User: I have a 63-residue minibinder against a GGDEF domain-containing protein from Clostridium.

Target: MAIMNNSPNSKPDIKIEKDNTTGIYNKNYIEALLNNRFPHMWLCTLMLIDIDDFKFINENHGKSEGDKVLREVSLILTDMVGELGTVARYEEDMFIIKLPLISKRAGFLFAEKLLNMIERAPIYLKGEKQYITVSIGICTFLKDENRFLTLNQWIKATENALLKAKAHGKNMIVQL

Starting design: MREERRRERRKRFKRLLAEYKKLREEVEEKGEFTPEIEEKAQEIVRQILEYFDLEEEEEEEEE

Here is the predicted structure of the unmutated complex.
């Protein structure tokens, strides 16, 4: 018995799941995507982006204004990333970006653009102009490098890069 | 002139995105990743980043 698929792209698709606050993909979606693609991956840059002092924003302005910050940041990320990759909300104040075929050097330049665009974008919280910053951790997977044998190793390295950015004063990029 | 310049940059940007998508699909289909493909991907991304720089400059001038 032969099981044939007439469409080259009709494999079971990863279920689309969205974050209700921002409307972008959620953690479940991006983890499923990464698990699906990792065995076949040649080159990809992963970014983890944390909103600096997000807990403080919620405490001072309330959850509604914190949600506004999440929406504004997500719009900047999706506008910049576009068809180059995938943007998802990973945790409460954290976003993840998957950039296939983006090298280590190009990934860093992309992150610099994101960092600067977010820092310069005014956000109005309770009618007052505010500026926020993010911290970014970056790791690039390259198959022939043998740096990351598992997806978990790659994600953890990216998390460590993000933690270093936060520890070094925030509003910066650490690439490992 | 400014509107025509911006319209032409956007057309080029859309072509770059199409080239990037095609390149990514080719890599996934063939299962091959060569230095030539890597260089082409890097060049496409460089030009996309240049597009965002130029759009930012135009926005600042309008302010």
């Amino acid at each position: 018995m032969a099981i044939m698929n007439n469409s080259p792209n009709s494999k079971p698709d990863i279920k689309i799941e969205k974050d209700n606050t921002t409307g972008i993909y959620n953690k479940n979606y991006i983890e499923a995507l990464l698990n699906n693609r990792f065995p076949h991956m040649w080159l990809c840059t992963l970014m983890l982006i944390d909103i600096d002092d997000f807990k403080f924003i919620n405490e001072n302005h309330g959850k509604s204004e914190g949600d506004k910050v999440l929406r504004e940041v997500s719009l900047i990320l999706t506008d910049m990333v576009g068809e180059l990759g995938t943007v998802a909300r990973y945790e409460e104040d954290m976003f993840i970006i998957k950039l296939p075929l983006i090298s280590k050097r190009a990934g860093f330049l992309f992150a610099e653009k994101l960092l600067n665009m977010i820092e310069r974008a005014p956000i109005y919280l309770k009618g007052e102009k505010q500026y926020i910053t993010v911290s970014i951790g970056i790791c690039t997977f390259l198959k022939d490098e043998n740096r990351f044998l598992t997806l978990n190793q790659w994600i953890k390295a990216t998390e460590n890069a993000l933690l270093k950015a936060k520890a070094h004063g925030k509003n910066m990029i650490v690439q490992l | 002139m400014r509107e025509e310049r911006r319209r032409e940059r956007r057309k080029r940007f859309k072509r770059l995105l199409a080239e990037y998508k095609k390149l990514r699909e080719e890599v996934e289909e063939k299962g091959e990743f060569t230095p030539e493909i890597e260089e082409k991907a890097q060049e496409i991304v460089r030009q996309i980043l240049e597009y965002f720089d130029l759009e930012e400059e135009e926005e600042e001038e309008e302010e």

How does the binder sit?

Model: All structures and outcomes here are computational predictions, with no experimental measurements behind them. The binder uses two helices and their connecting loop. On its first helix, Y20, R24 and V27 cover target loop residues around L84 and L101, while E28 pairs with target R37. The binder's loop sets F33 against target W42, L43 and L101. Its second helix runs from target S103 across I102, L109, F110 and M80, with binder D53 and E56 forming salt bridges at the far end. This design is the first incumbent, the best so far, on which each variant is built.

User: Binder E32, in the loop, grazes target W42, and L49, on the second helix, rests on target L109 and F110. What about E to M at position 32 with L to Y at position 49?

Model: The variant underperforms in silico by a wide margin. M32 still only grazes W42. Y49 keeps F110, loses L109 and hydrogen-bonds to the backbone of target A106. A bulky, polar-tipped ring may fit poorly where leucine sat, though neither mutation is tested alone.

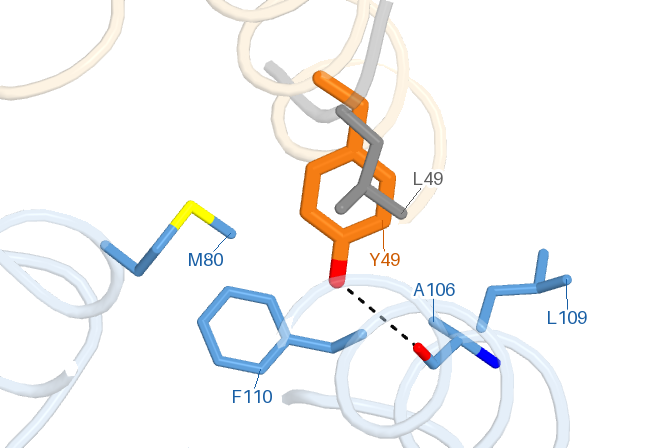
L to Y at position 49 near target A106, L109 and F110, with the old side chain gray, the new one orange and target residues blue. Here and below, any dashes link polar atoms that lie close in one sampled model; some don't hold up in repeat predictions, and the text doesn't count them.

User: F52, on the second helix, lies against target M80. What does F to R at position 52 do?

Model: The modelled interface deteriorates. R52 touches target M80 and K113 and hydrogen-bonds to the D79 backbone. That bond probably cannot repay losing an aromatic face on methionine and placing a positive charge beside lysine.

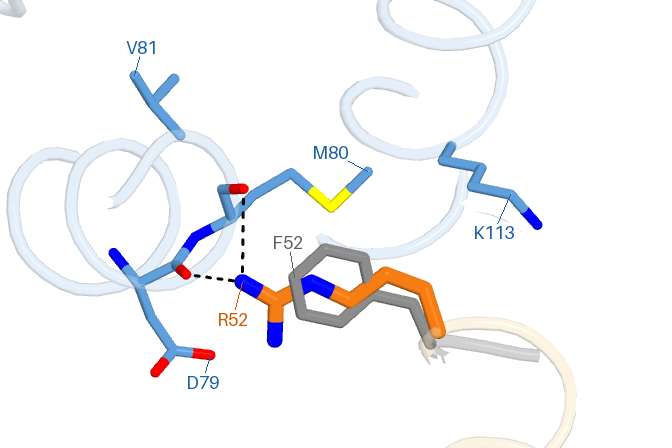
F to R at position 52, with target D79, M80 and K113.

User: R24 hydrogen-bonds to the backbone of target E83 and leans on P100 and L101; F33 meets target W42, L43 and L101. Suppose R to Y at position 24 and F to W at position 33?

Model: Together they underperform in silico. Both rings keep the old packing partners, but Y24 bonds to target K98 in place of E83. The lost backbone bond or tryptophan's bulk could be responsible.

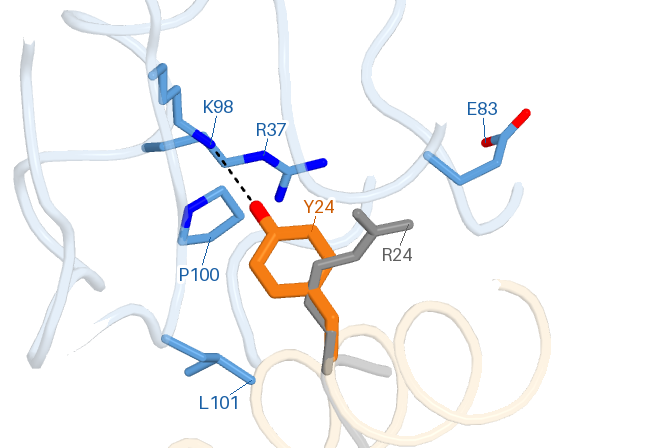
R to Y at position 24, with target E83, K98, P100 and L101.

User: E56, late in the second helix, forms salt bridges with target K113 and R120. And E to P at position 56?

Model: The modelled interface deteriorates. P56 makes no lasting contact, although binder L49 now reaches target A106 and binder F52 reaches K113. Proline removes the charge pairing and tends to disrupt helices, and both effects may contribute.

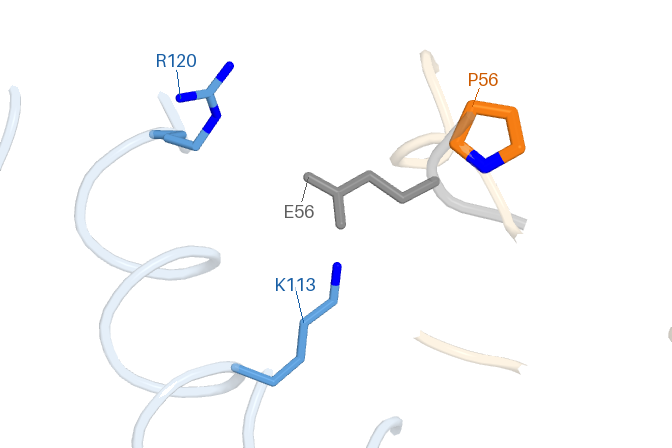
E to P at position 56, with target K113 and R120.

User: E28 pairs with target R37. How does E to V at position 28 fare?

Model: It is level with the incumbent, which stays. V28 has no steady partner, and binder Y20 slips off target I102. The R37 salt bridge seems dispensable, perhaps because water competes for it.

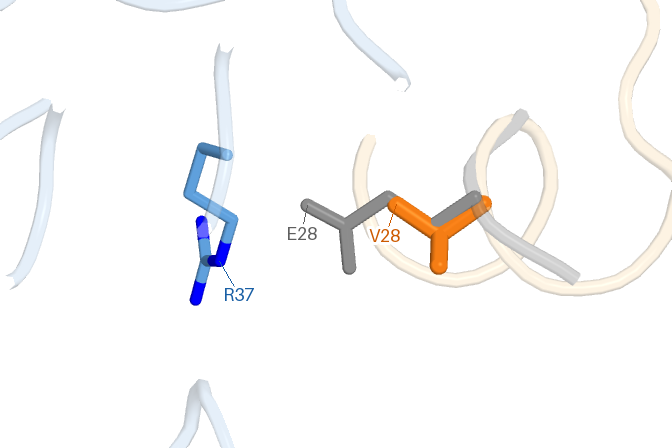
E to V at position 28, with target R37.

User: G31, in the loop, hardly reaches target W42. What about G to M at position 31?

Model: The modelled interface holds steady, so glycine stays. M31 meets target H40 and binder K21 meets target E83, while binder R24 leaves target L101. These shifts may simply offset one another.

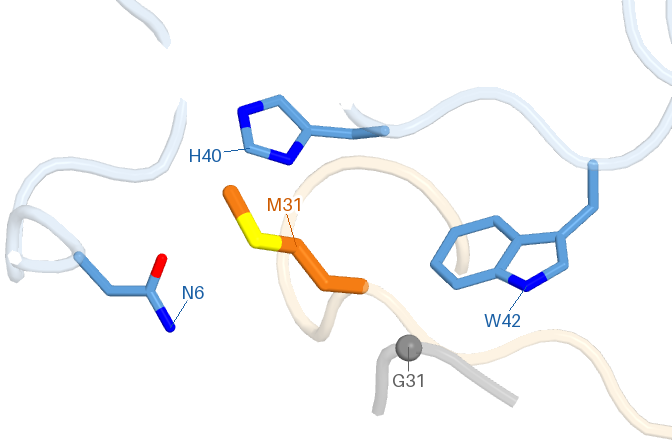
G to M at position 31, with target N6, H40 and W42.

User: Take F to L at position 52 with E to D at position 56. The old residues contact target M80 and the K113 and R120 pair, respectively.

Model: This variant underperforms in silico. L52 touches M80 and K113, and D56 pairs with K113 but not R120. Both side chains are smaller, so reduced coverage or reach could explain it.

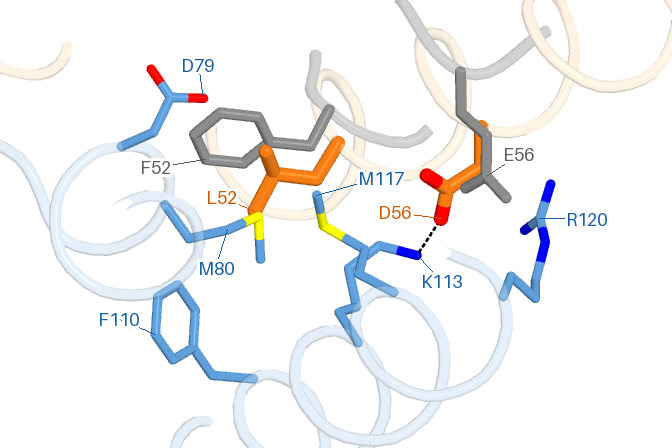
F to L at position 52 and E to D at position 56, with target M80, K113 and R120.

User: F33 sits on target W42, L43 and L101, and E38, on the second helix, skims L43. What of F to Y at position 33 with E to L at position 38?

Model: It ties in silico and is not kept. Y33 retains the same partners, suggesting room for a hydroxyl, and L38 still skims L43. Elsewhere, binder K21 and R24 gain contact with target E83 and binder A41 with L101, while binder Y20 loses I102 and R24 loses L101.

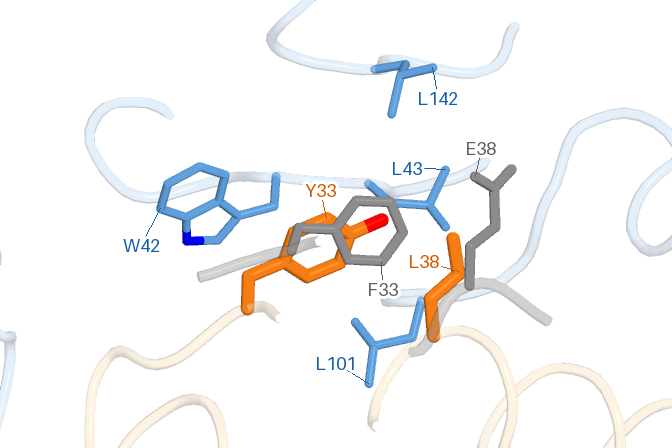
F to Y at position 33 and E to L at position 38, with target W42, L43 and L101.

User: E32 has only glancing contact with target W42. What happens with E to F at position 32?

Model: The modelled interface is essentially unchanged, and E32 stays. The ring also just brushes W42, so this position probably faces mostly solvent.

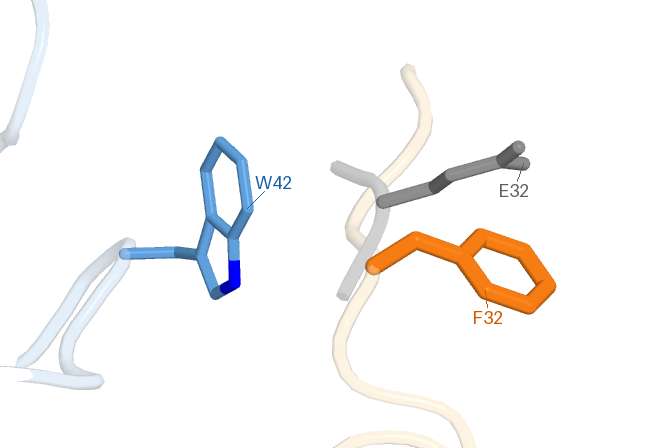
E to F at position 32, with target W42.

User: L23, on the first helix, brushes target L101, and F33 covers target W42, L43 and L101. How about L to K at position 23 with F to Y at position 33?

Model: The modelled interface deteriorates. K23 remains marginal, Y33 loses L43 and binder R24 loses L101, despite new contacts such as binder E28 with target K98. Since Y33 was tolerated earlier, suspicion falls on replacing L23, which may support the binder's fold, but that mutation is not isolated.

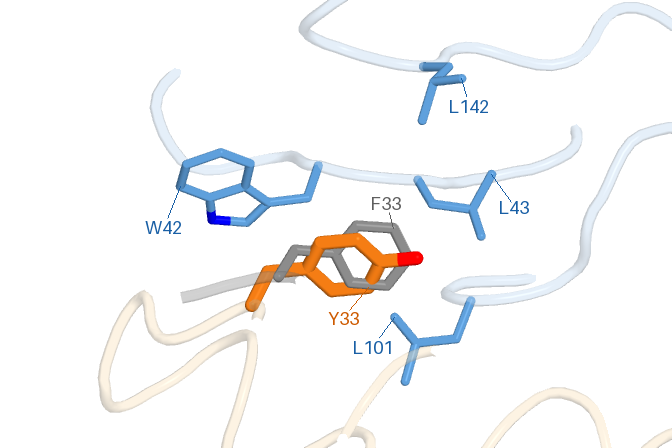
F to Y at position 33, with target W42, L43 and L101.

User: Y20 lies on target L84, L101 and I102 and hydrogen-bonds to the P100 backbone. What does Y to E at position 20 give?

Model: It underperforms in silico. E20 keeps only L84. A carboxylate is likely a poor substitute for a ring that covers hydrophobic side chains and donates a bond to the backbone.

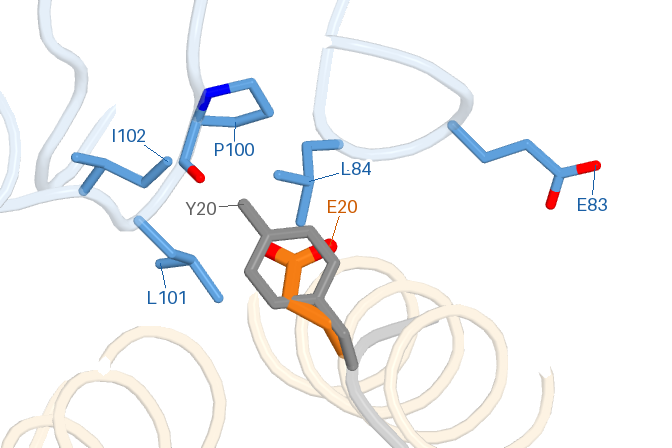
Y to E at position 20, with target L84, P100, L101 and I102.

User: Q42, on the second helix, touches and hydrogen-bonds to target S103, while L49 sits on target L109 and F110. What about Q to S at position 42 with L to Y at position 49?

Model: The modelled interface deteriorates sharply. The binder cannot be placed reliably, so there are no new contacts to interpret. Both variants carrying Y49 fall far behind, which implicates tyrosine, though S42 may contribute.

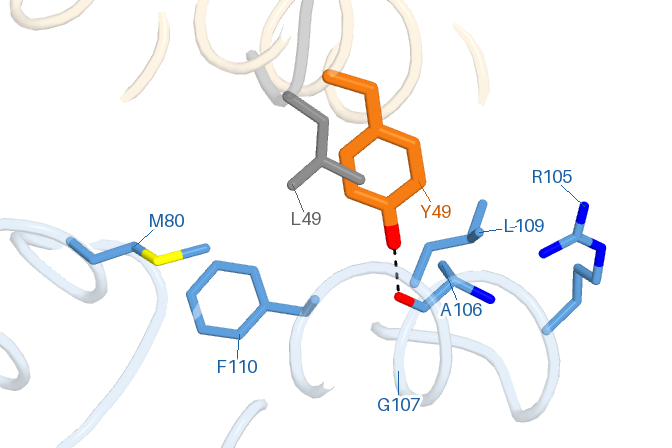
L to Y at position 49, with target A106, L109 and F110.

User: Q42 bonds to target S103, and D53 forms a salt bridge with target K113. How do Q to D at position 42 and D to T at position 53 fare?

Model: The pair outperforms in silico and becomes the incumbent. D42 keeps a hydrogen bond to S103, T53 hydrogen-bonds to K113, and binder F52 gains target M117. Aspartate may suit the vicinity of target R105, and threonine may let the helix settle differently, but the credit cannot be divided.

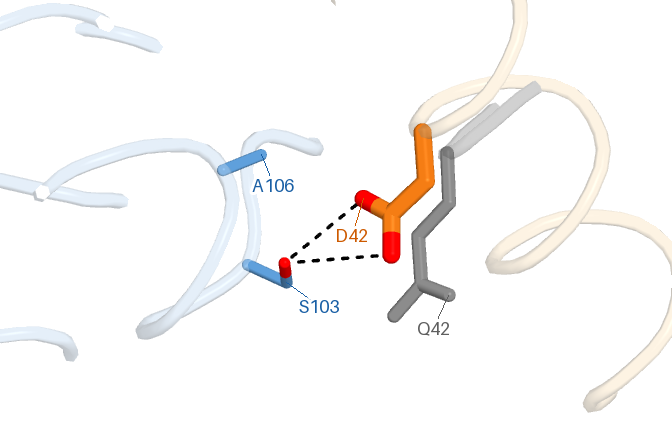
Q to D at position 42, with target S103 and A106.

User: In this incumbent, E28 pairs with target R37, and F52 lies on target D79, M80 and M117. What about E to D at position 28 with F to D at position 52?

Model: The variant underperforms in silico. D28 keeps its salt bridge, but D52 trades phenylalanine's partners for target K113. Binder R24 also loses its bond to target E83, while binder A41 gains target L101. Position 28 tolerated valine, so uncovering the methionines is the likelier cause.

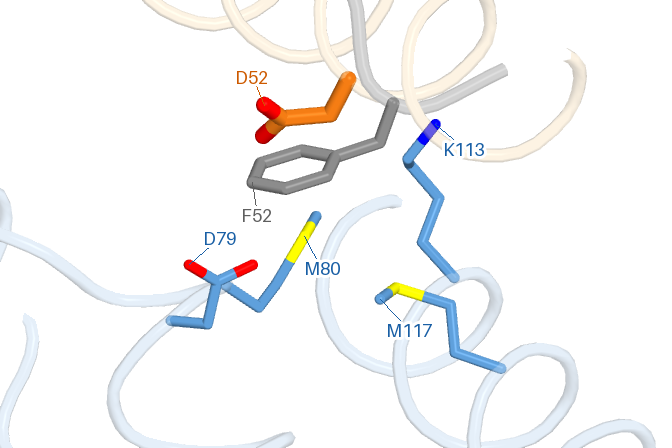
F to D at position 52, with target D79, M80, K113 and M117.

User: And F to L at position 52 alone, replacing the ring on target D79, M80 and M117?

Model: The modelled interface deteriorates. L52 retains only M80. Hydrophobicity alone appears insufficient here, and phenylalanine's broad, flat face probably matters.

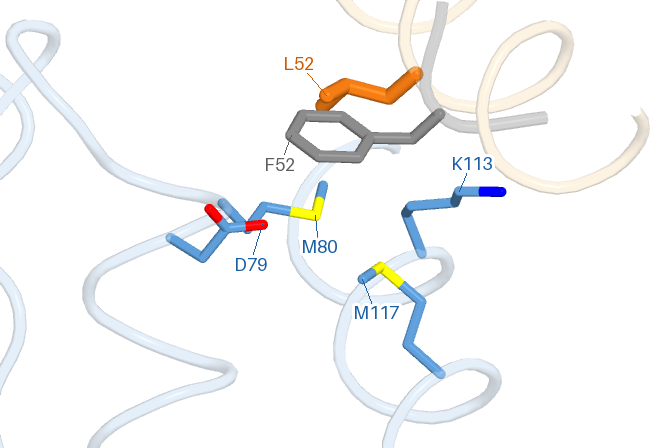
F to L at position 52, with target D79, M80 and M117.

User: Y20 still contacts target L84, L101, I102 and the P100 backbone. What does Y to H at position 20 do?

Model: The modelled interface improves, and this variant takes over as incumbent, carrying D42 and T53 along. H20 keeps L84 and L101, gives up I102 and moves its hydrogen bond to the L101 backbone. Binder F33, E38 and A41 gain target L142, S103 and L101, respectively, while binder F52 loses target M117 and binder E60 its salt bridge to target R120. The smaller ring may let this end of the binder nestle closer while still donating a bond.

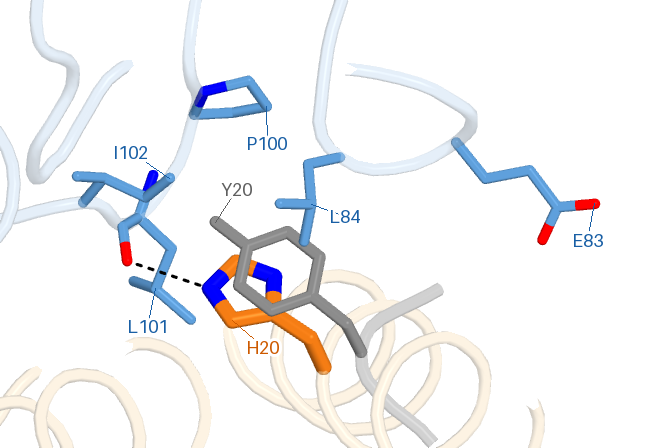
Y to H at position 20, with target L84, P100, L101 and I102.

User: G31 remains at the fringe of target W42. What about G to V at position 31?

Model: It performs on a par in silico, so the incumbent stays. V31 does rest on W42, but contact at this edge apparently adds little.

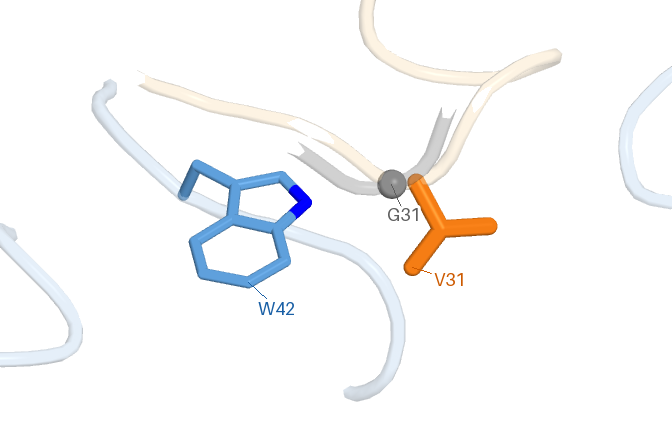
G to V at position 31, with target W42.

User: E28 pairs with target R37, and E32 skims target W42. Suppose E to K at position 28 and E to K at position 32?

Model: The modelled interface is about the same, and neither mutation is kept. K28 has no stable contact, and K32 still skims W42. Tolerance of reversed charges suggests both positions are peripheral.

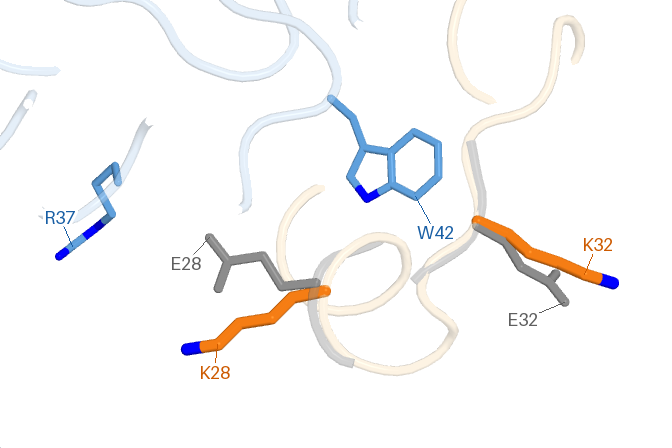
E to K at positions 28 and 32, with target R37 and W42.

User: Which design is best overall?

Model: The one combining Y to H at position 20, Q to D at position 42 and D to T at position 53.

Final design: MREERRRERRKRFKRLLAEHKKLREEVEEKGEFTPEIEEKADEIVRQILEYFTLEEEEEEEEE

It far outperforms the start in silico, with a confidently predicted interface. In that model, binder D42 also forms a salt bridge with target R105, although binder R46 places a like charge nearby.

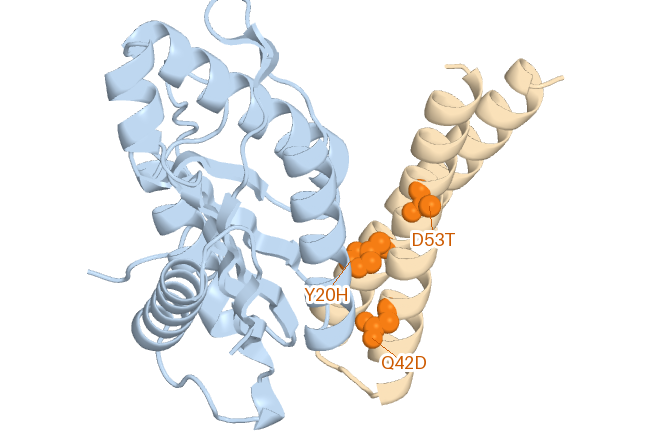
The final complex, with the target pale blue, the binder pale orange and side chains that differ from the start as orange spheres.

User: So what does this target want from a binder?

Model: The predictions favor close-fitting hydrophobic contacts bordered by polar bonds. On the binder's second helix, that means leucine at 49 against target L109 and F110, and phenylalanine at 52 over target M80. Aspartate at 42 and threonine at 53 are favored as a pair, and glutamate at 56 complements target K113.

Around target L84 and L101, the predictions favor a compact hydrogen-bonding ring at binder position 20, with histidine best among those tried. Arginine at 24 and phenylalanine at 33 are worth retaining, as is leucine at 23, though that evidence comes from paired mutations.

They disfavor glutamate at 20, leucine or charged residues at 52, proline at 56 and probably tyrosine at 49. Positions 28, 31 and 32 accept varied side chains with little predicted gain or loss.